Designing a nanobody against a Salmonella Ail/Lom family outer membrane protein

A surface crowded with carboxylates is difficult to bind, because each one covered must give up water and find other partners. The site considered here, on an Ail/Lom family outer membrane beta-barrel protein from Salmonella, mixed acidic side chains with aromatic and aliphatic ones, mostly on strands. The binder was a nanobody, numbered sequentially along its chain, as was the target. Nothing was measured in the laboratory: all structures and outcomes were computed.

Target sequence: MKKEALVLILSAGIFAINTAQADTNSLTAGYSQGKMKDGGNIRGVNVKYHYQGDFPVGIITSLTYMYDNDRSSGTDEDTGETYHEKSNVKYGSLMVGPTYQVTDSFSLYALVGAAILKARDKENGTWEDGSPYTVSASANEKALAWGAGVQMNPTKNFVIDVGYEGSRELLTQINGFNIGVGYRF

Starting nanobody: QVQLQESGGGLVQPGGSLRLSCAASGFTISRYSMGWFRQAPGKEREFVAASSRRGRSTNYADSVKGRFTISTDNAKNTVYLQMNSLNSGDTAVYYCAASQFPGPNFNYEYLYAYWGQGTQVTVSS

In the starting model, the binder's CDR3 loop lay against target residues including Asp121, Ala137 and Leu171, while its CDR2 arginines paired with the target's Glu81 and Glu123. Each design was made from the best so far, the incumbent, and compared with it. Mutated residues below always belong to the binder, and the residues they contact to the target.

Design 1. With glutamate in place of Phe101, asparagine in place of Tyr108 and tryptophan in place of Tyr110, all in CDR3, the target was predicted to be engaged less well than by the incumbent. The original rings had rested on Asp121 and Ala137, Leu171 and Thr172, and Ala139 and Leu171, respectively. The variant could not be placed reliably, so repulsion between Glu101 and Asp121 remained a conjecture.

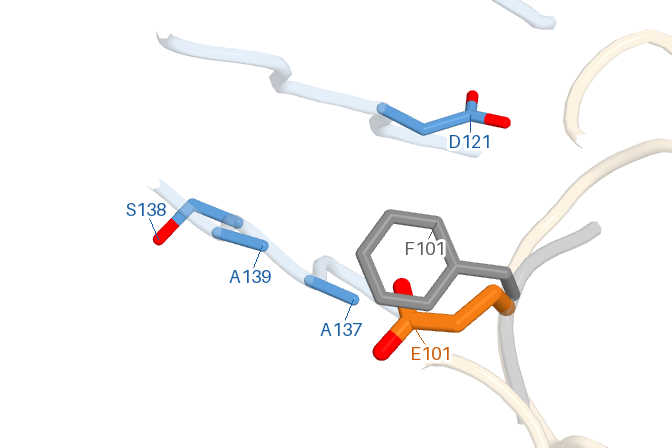
Glutamate in place of Phe101, overlaid on the earlier pose near Asp121 and Ala137, with the old side chain gray, the new orange and target residues blue. Here and below, any dashes link polar atoms that lie close in one sampled model; the description keeps to bonds found in a majority of the models.

Design 2. Carrying isoleucine in place of Phe101, the binder was expected to track the incumbent closely. Isoleucine kept the contacts with Asp121 and Ala137 and added Val135 and Ser136, suggesting that an aromatic ring was unnecessary here. The starting design remained the incumbent.

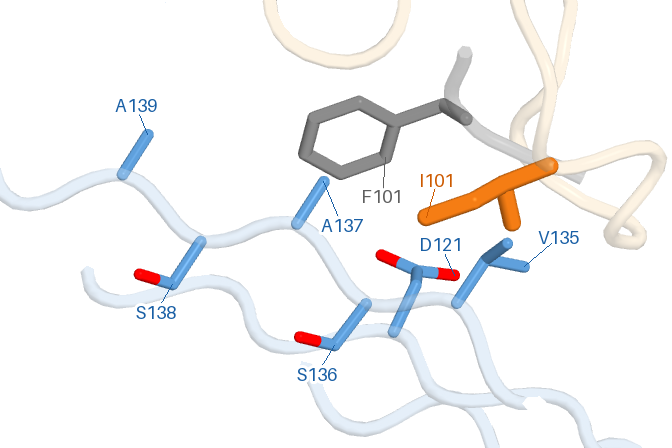
Isoleucine in place of Phe101, with target Asp121, Val135, Ser136 and Ala137.

Design 3. Threonine in place of Phe101, arginine in place of Asn105 and phenylalanine in place of Tyr108 raised the predicted affinity greatly. Asn105 had only grazed Asp70, whereas the longer, cationic arginine formed a salt bridge with Asp68, hydrogen-bonded to its backbone and to Ser87, and lay against Val89. Phe108, lacking tyrosine's hydroxyl, exchanged Leu171 for Met36 and Ala119 while keeping Thr172. Thr101 made little contact. Credit could not be divided, and all three mutations were carried forward.

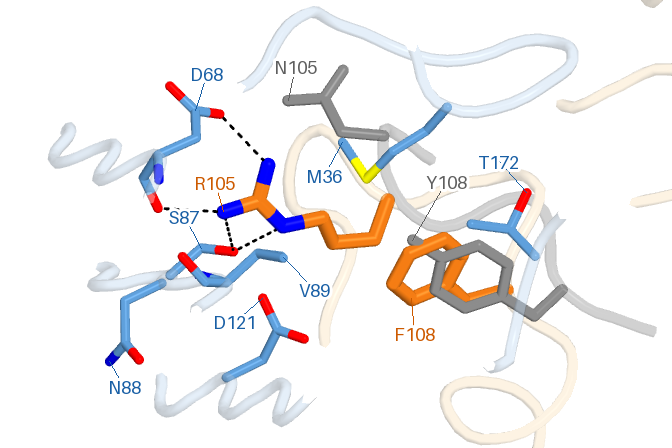
Phenylalanine in place of Tyr108 and arginine in place of Asn105, with target Met36, Asp68, Ser87 and Thr172.

Design 4. The computed affinity conferred by glutamate in place of Arg53, histidine in place of Arg56 and isoleucine in place of Phe108 trailed that of the incumbent. In CDR2, Arg53 had paired with Glu123, lain against Trp127 and hydrogen-bonded to Tyr133; glutamate instead set like charge beside Glu123. His56 preserved the contact with Tyr83, but Ile108 lost the ring's packing. Either the charge reversal or the lost packing could have been responsible.

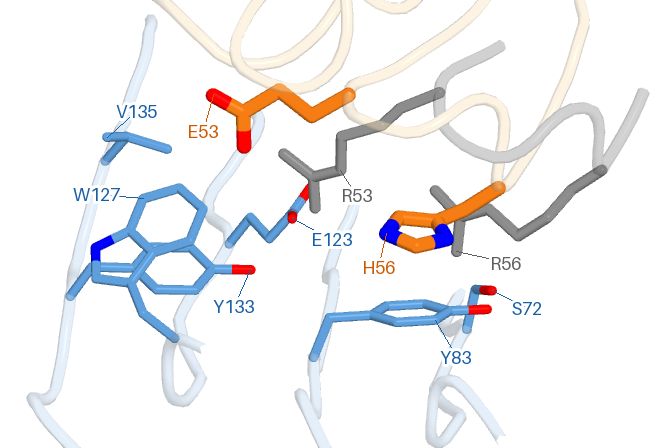
Glutamate in place of Arg53 and histidine in place of Arg56, with target Tyr83, Glu123, Trp127 and Tyr133.

Design 5. The variant with asparagine in place of Arg31, lysine in place of Arg54 and proline in place of Gly103 was predicted to bind less strongly than the incumbent. In CDR1, Asn31 lost arginine's salt bridge to Glu128 and most of its contact with Trp127, a plausible cost. Lys54 still paired with Glu81, and Pro103, like glycine, merely brushed Glu85 and Asp121.

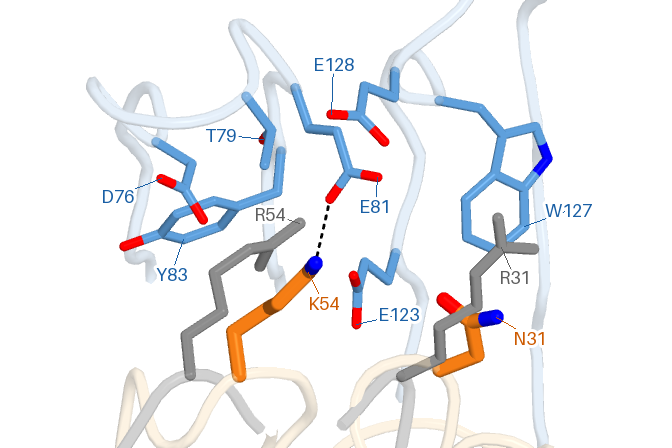
Lysine in place of Arg54 and asparagine in place of Arg31, with target Glu81, Trp127 and Glu128.

Design 6. Relative to the incumbent, aspartate in place of both Arg31 and Arg56, with leucine in place of Arg53, made a far poorer predicted binder. Neither aspartate held a contact, and Leu53 packed only against Val135. The salt bridges to Glu123 and Glu128 were gone, and replacing three positive charges with two negative ones probably suited this acidic surface badly.

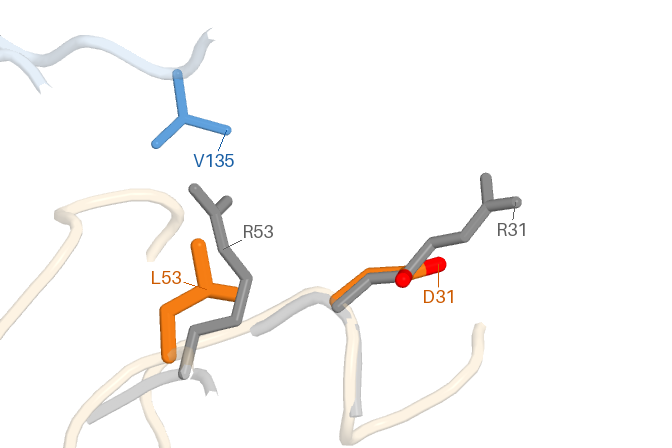
Leucine in place of Arg53 and aspartate in place of Arg31, with target Val135 and the old binder overlaid on the new pose.

Design 7. With tyrosine in place of both Arg56 and Arg105, and isoleucine in place of Tyr110, modelled binding was weaker than the incumbent's. Tyr56 added Asp76 to its Tyr83 contact. Tyr105 hydrogen-bonded to Asp68 but, being neutral, could form no salt bridge. Tyr110 had covered Ala119 and Ala137 through Ala139 and hydrogen-bonded to Asp121; isoleucine reached only Leu171. Two acidic residues thus had weaker partners, which may have mattered.

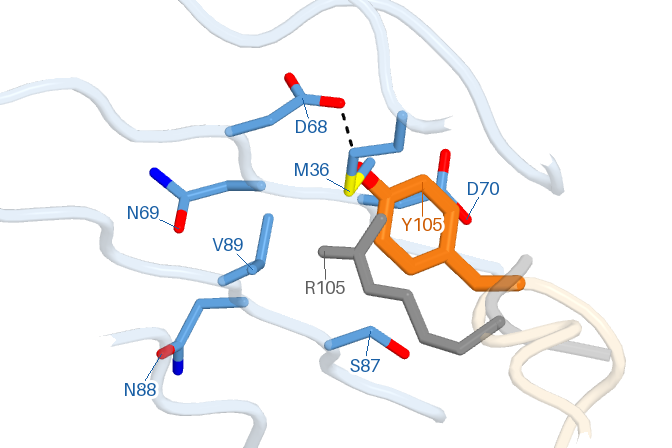
Tyrosine in place of Arg105, with target Asp68, Asp70 and Ser87.

Design 8. Given glutamate in place of Arg54, glycine in place of Arg56 and aspartate in place of Asn107, the binder was expected to underperform the incumbent severely. The original residues had respectively paired with Glu81, lain against Tyr83, and contacted Asp38 and the Lys37 backbone. No dependable pose emerged, but acids introduced near Glu81 and Asp38 might have been repelled.

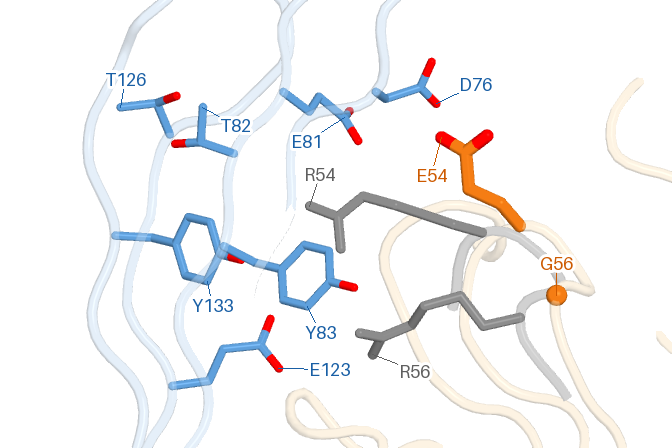
Glutamate in place of Arg54 and glycine in place of Arg56, overlaid on the earlier pose near target Glu81 and Tyr83.

Design 9. Tyrosine in place of Asn59, in CDR2, lowered the predicted affinity. The small amide had hydrogen-bonded to the backbone of Asp38 in a target loop. The bulkier ring found no lasting contact, suggesting a poor fit there.

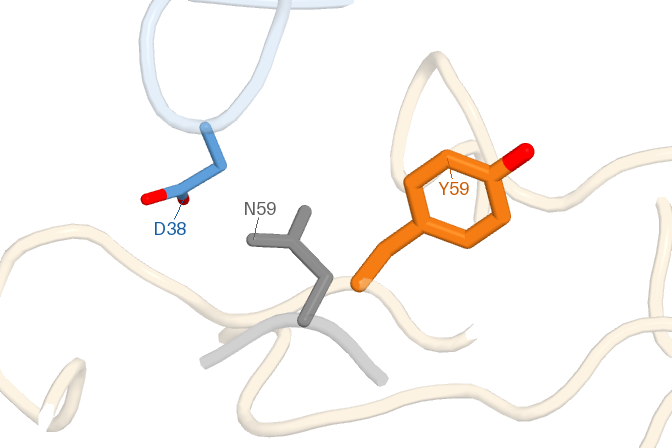
Tyrosine in place of Asn59, with target Asp38.

Design 10. The computed affinity conferred by lysine in place of Arg56 fell short of the incumbent's. Lysine kept the charge but lost the packing against Tyr83, perhaps because it lacked arginine's flat guanidinium group. New hydrogen bonds from the binder's Arg54 and Asn107 evidently did not compensate.

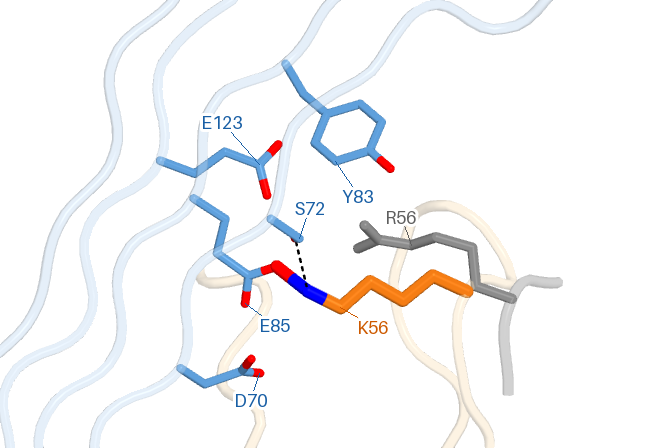
Lysine in place of Arg56, with target Tyr83, Glu85 and Glu123.

Design 11. The variant with tyrosine in place of Gln100, in CDR3, was predicted to bind less strongly than the incumbent. Both side chains rested on Val135, so the contacts did not explain the difference.

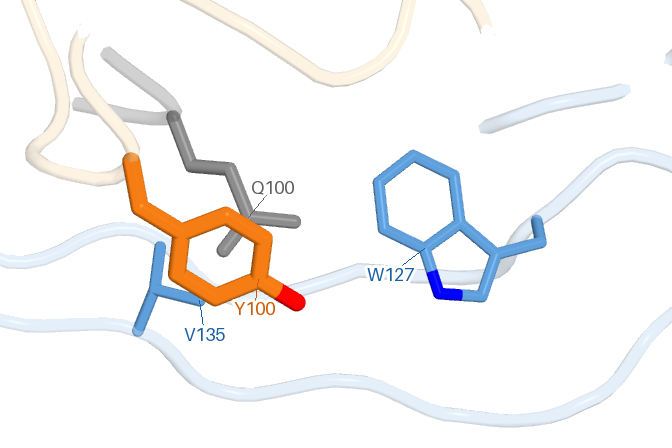
Tyrosine in place of Gln100, with target Trp127 and Val135.

Design 12. Relative to the incumbent, lysine in place of Arg56, arginine in place of Gly103 and isoleucine in place of Leu111 made a much poorer predicted binder. Lys56 retained Tyr83 this time, while Ile111 lost leucine's contact with Asp121. Arg103 gained a salt bridge with Asp70, so an added ion pair did not guarantee improvement; glycine's flexibility may have been missed.

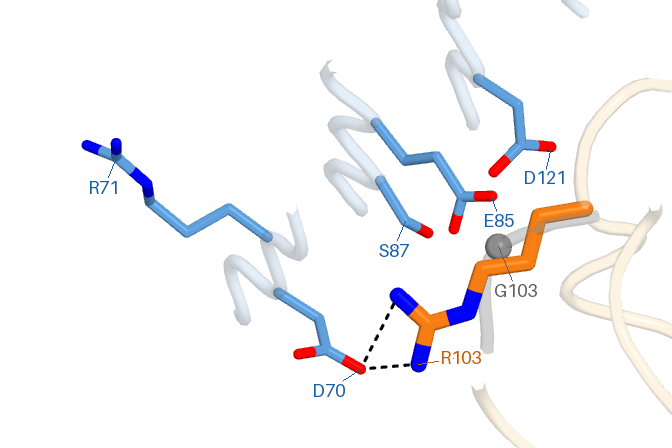
Arginine in place of Gly103, with target Asp70, Glu85 and Asp121.

Design 13. With phenylalanine in place of Asn59, the target was predicted to be engaged less well than by the incumbent. The hydrogen bond to Asp38 disappeared, as did contacts to that residue from the binder's framework Phe47 and Asp62. As with tyrosine, aromatic bulk seemed unsuitable.

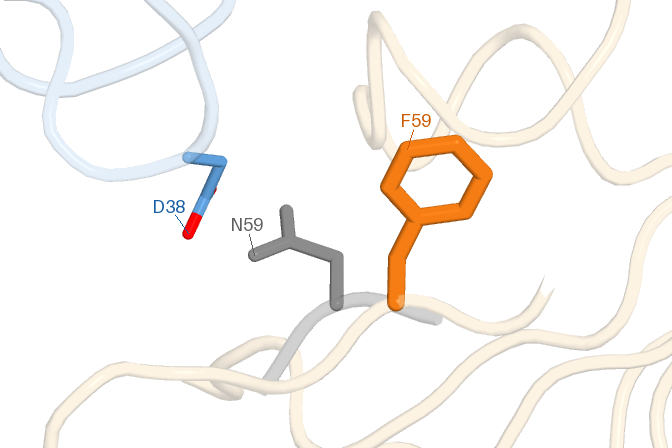
Phenylalanine in place of Asn59, with target Asp38.

Design 14. Carrying histidine in place of Pro102, in CDR3, the binder was expected to outbind the incumbent. Proline had packed against Glu123; histidine lay on Tyr83 and hydrogen-bonded to Glu123 through its backbone, probably using the amide hydrogen that proline lacks. Elsewhere in the binder, Arg56 left Tyr83 and paired with Asp78, Arg105 leaned on Asp70, and Asn59 lost its hydrogen bond, which was apparently dispensable. This design became the incumbent.

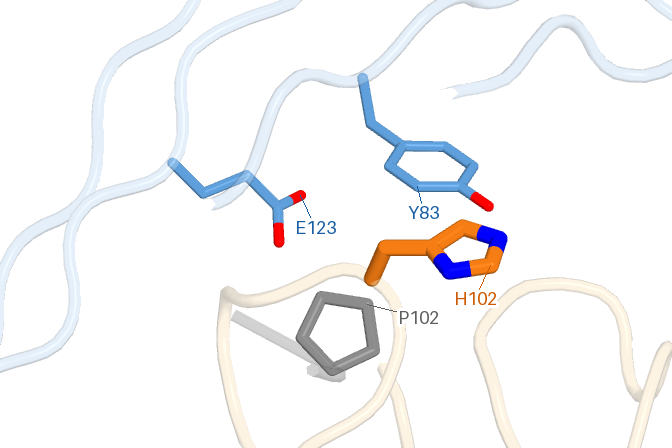
Histidine in place of Pro102, with target Tyr83 and Glu123 and the old binder overlaid on the new pose.

Design 15. Tyrosine in place of both His102 and Arg105, with aspartate in place of Leu111, lowered the predicted affinity sharply. The pose shifted. Tyr102 packed against Glu123 without histidine's hydrogen bond or Tyr83 contact. Tyr105 spread across residues including Asp68, Ser87 and Val89 but gave up the salt bridge with Asp70. Asp111 lost leucine's contact with Asp121, possibly through repulsion.

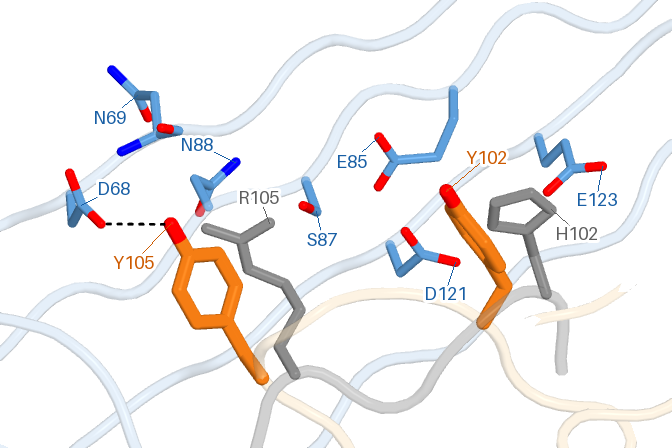
Tyrosine in place of Arg105 and His102, with target Asp68, Ser87 and Glu123 and the old binder overlaid on the new pose.

Design 16. The computed affinity conferred by glycine in place of Arg56, phenylalanine in place of Thr101 and leucine in place of Pro104 exceeded that of the incumbent. Glycine surrendered salt bridges with Asp76 and Asp78. However, where threonine had skimmed the surface, Phe101 covered Asp121 through Glu123 and Val135 through Ala137. Pro104 had made no stable contact; leucine packed across Asp70 through Ser72 and Glu85 through Ser87, and its backbone hydrogen-bonded to Glu85, as did that of the binder's Gly103. These gains plausibly outweighed the lost ion pairs, and all three mutations were kept.

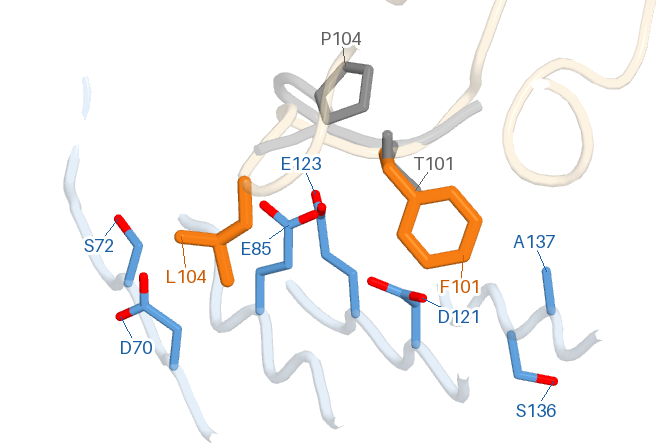
Phenylalanine in place of Thr101 and leucine in place of Pro104, with target Asp70, Glu85, Asp121 and Ala137.

Design 16 was the best overall, with a confidently modelled interface and predicted binding far stronger than at the start. It carried Gly56, His102, Leu104, Arg105 and Phe108, with the original Phe101 restored.

Final nanobody: QVQLQESGGGLVQPGGSLRLSCAASGFTISRYSMGWFRQAPGKEREFVAASSRRGGSTNYADSVKGRFTISTDNAKNTVYLQMNSLNSGDTAVYYCAASQFHGLRFNFEYLYAYWGQGTQVTVSS

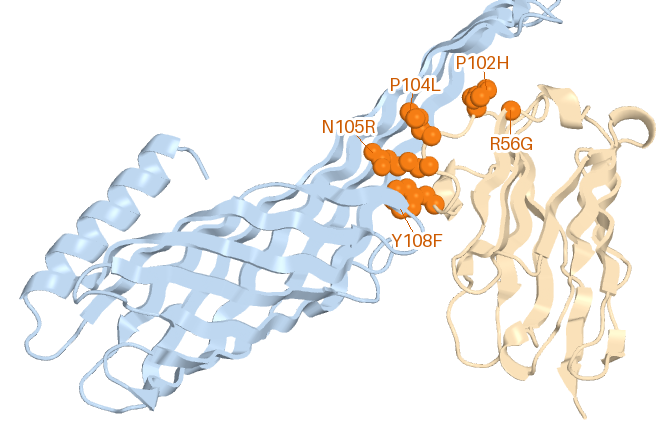
The final complex, with the target pale blue, the binder pale orange and side chains differing from the start as orange spheres.

The predictions favored a CDR3 lying closely against the target's strands: hydrophobic side chains at binder positions 101, 104 and 108, histidine at 102, and backbone groups free to bond with the target's Glu85 and Glu123. The binder's Tyr110 and Leu111 covered the target's Asp121, while arginines at 31, 53, 54 and 105 met target carboxylates. Position 56 could do without arginine in the final setting. Much of this evidence came from combined mutations, so individual contributions remained uncertain. The predictions disfavored aromatic rings at binder position 59, tyrosine at 100 and lysine at 56, along with combinations that replaced Gly103, put tyrosine at 105 or brought new acidic side chains to this already acidic surface.